Researcher: How does a binder grip a surface where charged and polar side chains sit beside oily ones? This site spans helices and strands of an antibiotic biosynthesis monooxygenase from Bacillota, and the binder is a nanobody.

The target sequence is: MIKVVAKAKLKPGIAVEDYLVQARELVAETRKEEGCITYALHQDINDPSVVTMLEEWVDEEALNRHGQAEHVKRIVPGLKELRESSEINIYKEVE

The starting nanobody is: QVQLQESGGGLVQPGGSLRLSCAASGFTSNILSMSWVRQAPGEGREWVSAILNVYDTTYYADSVKGRFTIARDNVKNTLYLLMDSLKSDDTAVYYCARSTSLGIRSEEGVIWGQGTQVTVSS

Predicted structure:
Amino acid sequence: MIKVVAKAKLKPGIAVEDYLVQARELVAETRKEEGCITYALHQDINDPSVVTMLEEWVDEEALNRHGQAEHVKRIVPGLKELRESSEINIYKEVE
Amino acid sequence: QVQLQESGGGLVQPGGSLRLSCAASGFTSNILSMSWVRQAPGEGREWVSAILNVYDTTYYADSVKGRFTIARDNVKNTLYLLMDSLKSDDTAVYYCARSTSLGIRSEEGVIWGQGTQVTVSS
């Protein structure tokens, strides 16, 4: 099982709701993918311009297929234009 | 079978720049990461930089951060390393690699290129 923490800081002056509308479509489509366990959008409770996708995938191959998915290619470029910065970390569980 | 060929190496003065290219030919399997590794004369291999297929996440060794940039062109099936502010310590044979793992430090199942020489000398 692979976990992903994809944190983004939105550009100053961006209407956060414009980002969330597009991101919710990404969530809805991604949850239909084979091998997607969890894909959920979160907002920092103390900084509304910080949004994070918390993800769980069955394996590395499932995550790779997600990166090539049509909905990702269609939606993600528009989301990237609204971000000031991002940090993506990919984790395996330590037992 | 995938074949990797590096190019763009050469002789350059300290402070100079080079762009390395790594062209892939042949059919592609489930490639999850691509990387640059270098080997100086008499030294072991040193991992330099990597890019993941997913999210285009990039990683750099501390010795090259802020000076080198990894990039890829999926249309040309080519991996790049832009090297700026070159130092004599950057002198090495540079290899590109492709892997079926998201673990950038894994060398199991890695496909290597032939290497290209970079020499930084005044």

Modeller: Every structure and binding effect we discuss is computed rather than measured. Numbering runs sequentially along each chain, with no antibody scheme. Each round mutates the template, meaning the best design so far.

Researcher: In the binder's CDR2, Y55 hydrogen-bonds to target E55 and rests against L63, H66 and I88. What would you expect Y55→Q to do to binding?

Modeller: Probably weaken it, so Y55 stays. The variant has no reliable docked position. Glutamine can hydrogen-bond, but presumably lacks the ring's reach and packing surface.

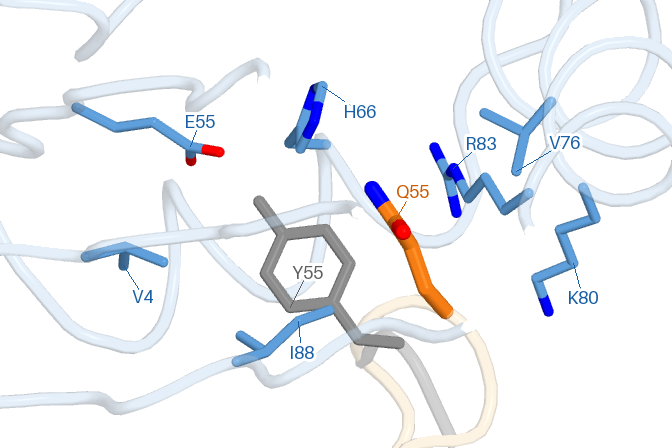
Y55→Q near target E55, H66 and I88, with the old side chain gray, the new one orange and target residues blue. In every panel, a dashed line is a polar contact in that particular model; some don't hold up in repeat predictions, and the text doesn't count them.

Researcher: Nearby, binder T57 grazes target I88. Should T57→I go into affinity maturation?

Modeller: Yes, it is predicted to boost binding and joins the template. Isoleucine lies against target I88 and I90, and losing the hydroxyl probably suits this oily strand surface.

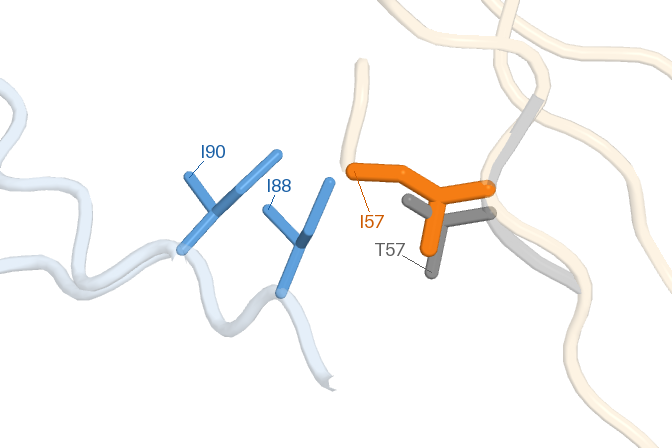
T57→I beside target I88 and I90.

Researcher: CDR2's L52 only brushes target I90. Does L52→N disrupt association?

Modeller: Yes, severely in the prediction, so we keep leucine. No dependable pose emerges. Such a faint contact hardly explains the loss; perhaps leucine supports the loop's shape.

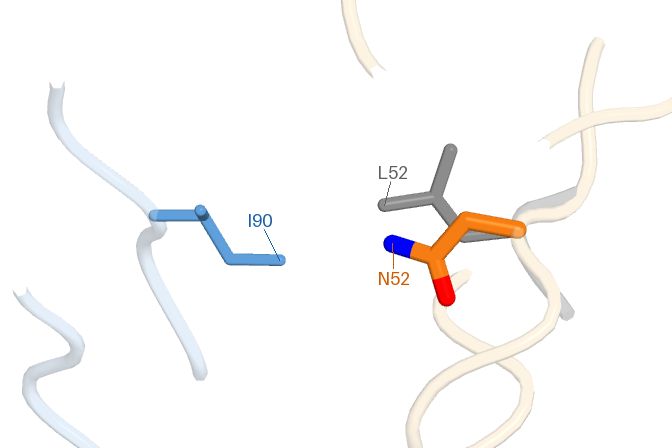
L52→N beside target I90.

Researcher: In CDR1, L32 leans on target N64. How does binding shift, if at all, with L32→F?

Modeller: Predicted binding shifts upward, and F32 is carried forward. The ring covers target E60, E61 and N64, while binder V54 gains contact with target G67 and binder L102 with target L63. A broad, flat side chain may seat the loops better along the helix.

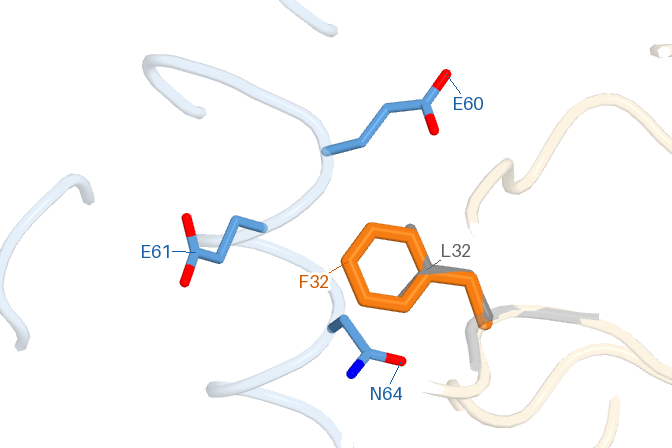
L32→F beside target E60, E61 and N64.

Researcher: With that ring against target E60, E61 and N64, what would you expect from F32→N?

Modeller: Probably weaker binding, so F32 remains. Asparagine hydrogen-bonds to target N64 but leaves both glutamates, and binder V54 loses target G67. The new bond apparently cannot repay the lost packing.

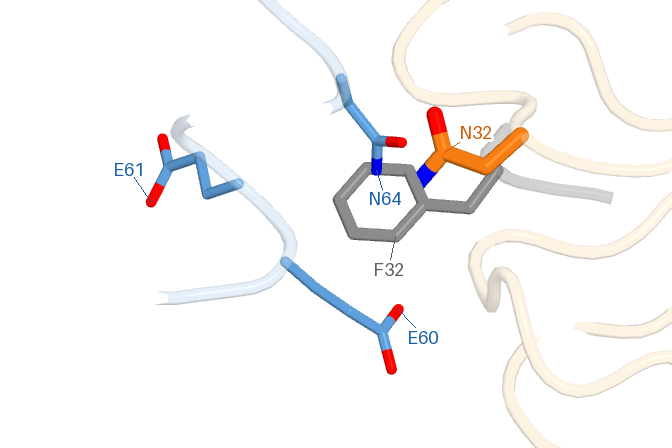
F32→N beside target E60, E61 and N64.

Researcher: CDR3's L102 nestles against target E60 and L63, and its backbone hydrogen-bonds to E60. Should we adopt L102→K?

Modeller: No, it seems to undermine predicted binding badly, and the complex has no convincing arrangement. Although lysine could pair with glutamate, leucine's nonpolar packing probably matters more here.

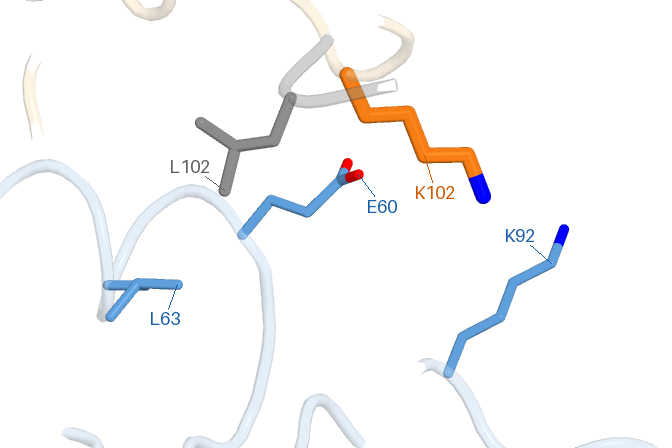
L102→K near target E60, L63 and K92.

Researcher: Its CDR3 neighbour S101 makes only glancing contact with target E60. Does S101→F disrupt association?

Modeller: Yes, the predicted loss is large, so serine stays. Phenylalanine still only skims E60. Binder D56 gains a salt bridge to target K80, but binder F32 loses target E61 and binder L102 loses target L63. The rigid, oily ring may unsettle the fit around this acidic spot.

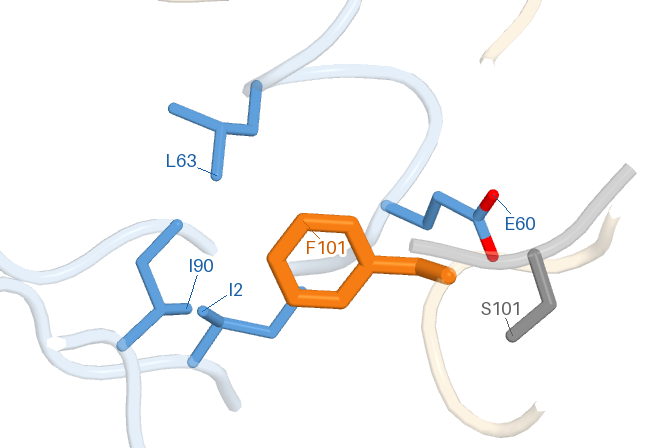
S101→F near target E60, L63 and I90.

Researcher: S29 in CDR1 has no lasting contact with the target. Does binding shift with S29→D?

Modeller: It is predicted to shift upward, and D29 enters the template. Aspartate makes no lasting contact either, so direct contacts do not explain the gain. An effect on loop shape or overall charge is possible.

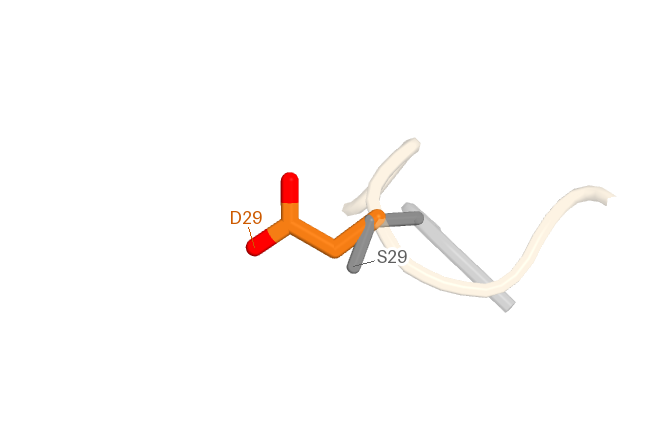
S29→D, with no target residue close enough to draw.

Researcher: In this template, CDR2's N53 hydrogen-bonds to target Q68. What would you expect N53→I to do?

Modeller: Probably weaken binding, so we retain N53. Isoleucine only grazes target N64 and cannot form that bond, apparently offering little in return at this polar spot.

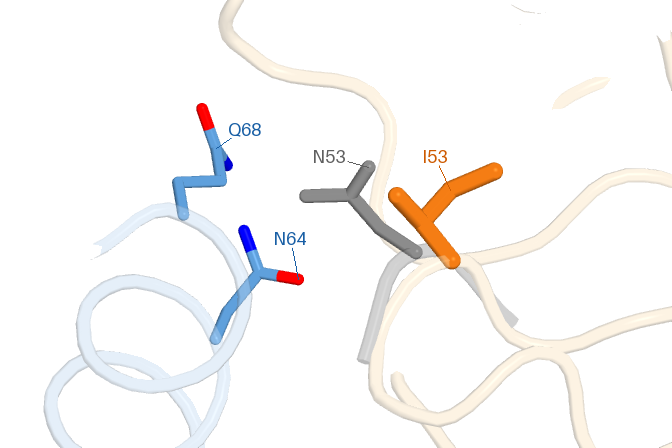
N53→I near target N64 and Q68.

Researcher: Binder S101 now hydrogen-bonds to target E60. Should S101→R go forward?

Modeller: It is optional; predicted binding is about the same, and the template keeps serine. Arginine forms a salt bridge with E60 while binder V54 loses target G67, changes that may cancel. Since arginine is tolerated, size alone is unlikely to explain phenylalanine's result.

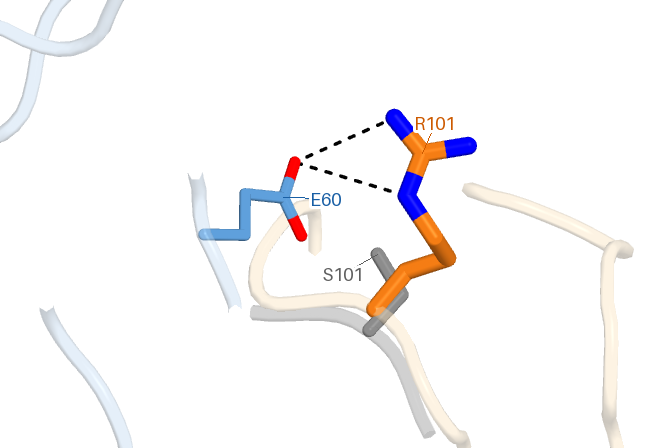
S101→R beside target E60.

Researcher: CDR2's V54 sits against target L63 and G67. Does V54→I disrupt association?

Modeller: Yes, modelled association weakens, so valine stays. Isoleucine keeps those contacts, but binder Y55 loses its bond to target E55, and binder I57 leaves target I90. The extra carbon may nudge the rest of the loop out of place.

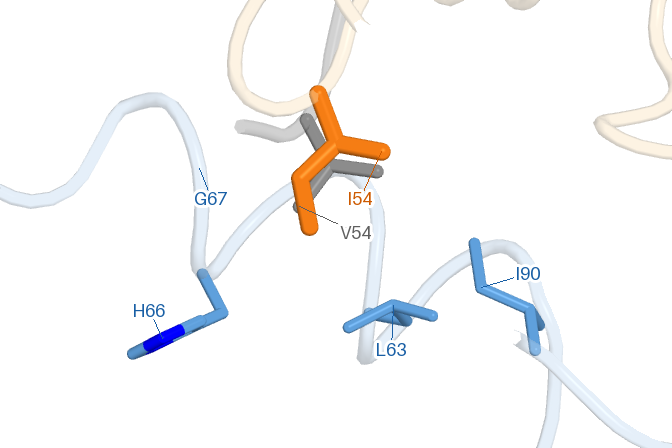
V54→I near target L63, H66, G67 and I90.

Researcher: Binder Y55 currently hydrogen-bonds to target E55 and H66, with its ring against H66 and I88. How does binding shift with Y55→L?

Modeller: Downward in the prediction, so the template is unchanged. Leucine merely brushes target V72, V76, K80 and I88, and binder I57 loses target I90. Oiliness alone seems a poor substitute for a ring tipped with a hydroxyl.

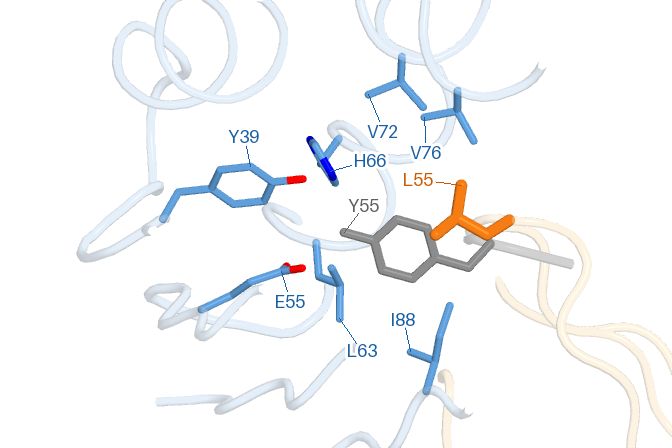
Y55→L among target E55, H66, V72, V76 and I88.

Researcher: Back to binder N53 and its hydrogen bond to target Q68. What would you expect N53→F to do to binding, if anything?

Modeller: Probably nothing, and asparagine stays. The ring lightly touches target N64 and Q68. The hydrogen bond therefore looks dispensable; perhaps a flat ring compensates for its loss where branched isoleucine cannot, though these faint contacts do not settle it.

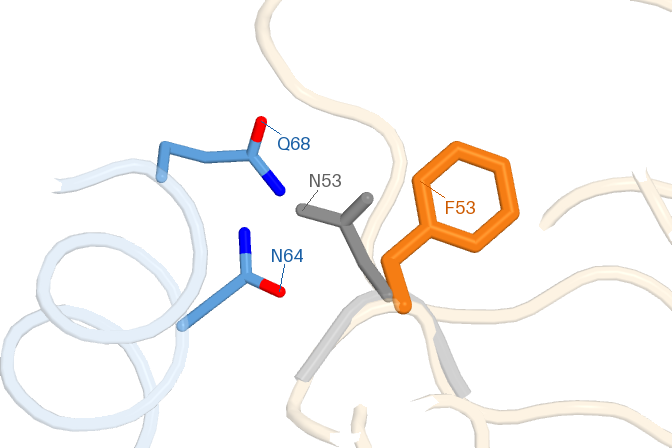
N53→F near target N64 and Q68.

Researcher: Binder F32 still covers target E60, E61 and N64. Should F32→K go into affinity maturation?

Modeller: No, it is expected to undermine binding. Lysine reaches the same residues and adds a salt bridge to E61, but binder S101 loses its bond to target E60. The charge pair may not repay the cost of ordering a flexible chain and stripping away its water.

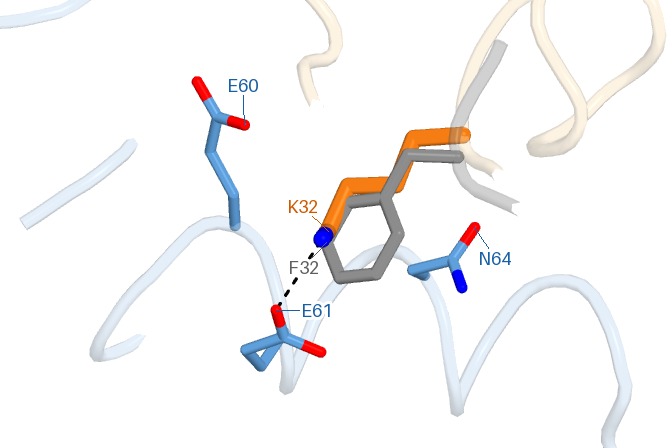
F32→K beside target E60, E61 and N64.

Researcher: In the template, binder Y55 hydrogen-bonds to target E55 and H66 and rests on H66 and I88. Does Y55→K disrupt association?

Modeller: Yes, predicted association falls sharply, so tyrosine stays. The variant cannot be placed reliably on the target. Lysine could in principle pair with target E55, but probably cannot replace the ring's packing, a shortfall it would share with glutamine and leucine.

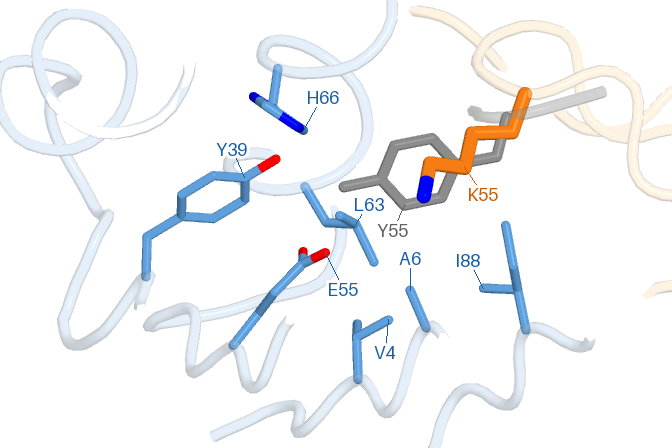
Y55→K laid onto the template's pose, near target E55, H66 and I88.

Researcher: Returning to binder F32, against target E60, E61 and N64, how does binding shift with F32→H?

Modeller: Computed binding shifts downward, so F32 stays. Histidine contacts and hydrogen-bonds to target E61 and N64 but no longer covers E60. Its smaller, more polar ring probably packs less well.

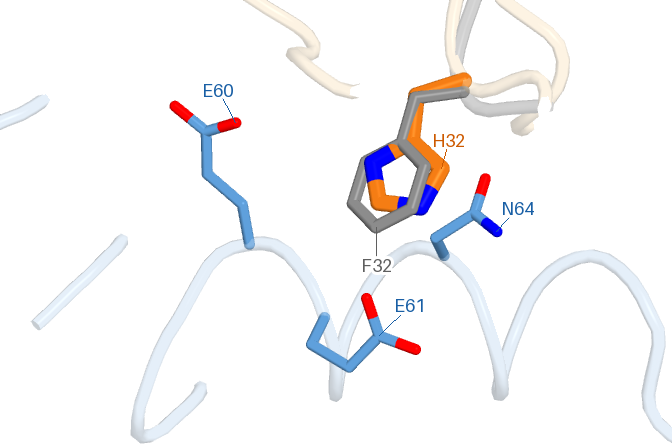
F32→H beside target E60, E61 and N64.

Researcher: Which design comes out best overall?

Modeller: The one carrying S29→D/L32→F/T57→I. It is predicted to bind far better than the starting nanobody, with moderate confidence in the modelled interface.

Its sequence is: QVQLQESGGGLVQPGGSLRLSCAASGFTDNIFSMSWVRQAPGEGREWVSAILNVYDITYYADSVKGRFTIARDNVKNTLYLLMDSLKSDDTAVYYCARSTSLGIRSEEGVIWGQGTQVTVSS

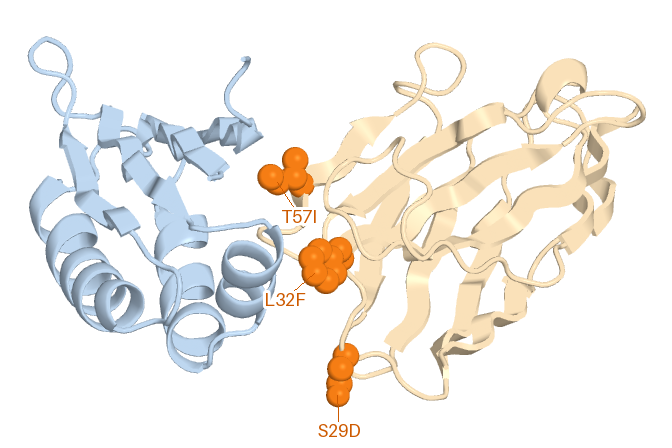
The final complex, with the target pale blue, the binder pale orange and the side chains changed by S29→D/L32→F/T57→I as orange spheres.

Researcher: What does this target want from a binder?

Modeller: The predictions favor nonpolar packing supported by well-placed hydrogen bonds. Binder F32 should spread across target E60, E61 and N64, compact V54 should meet target L63 and G67, and binder L102 should cover target E60 and L63. On the strands, target I88 and I90 favor an oily partner such as binder I57. Binder Y55 supplies both a ring and a hydroxyl for the region around target E55 and H66.

Elsewhere on the binder, the predictions favor keeping L52 and adopting D29, for reasons the contacts leave open. Position 101 accepts serine or arginine, both able to bond to target E60, and position 53 accepts asparagine or phenylalanine. The predictions disfavor isoleucine at 53 or 54, phenylalanine at 101, replacing Y55, and trading the packing residues at 32 or 102 for polar or charged ones, even with a target glutamate close by.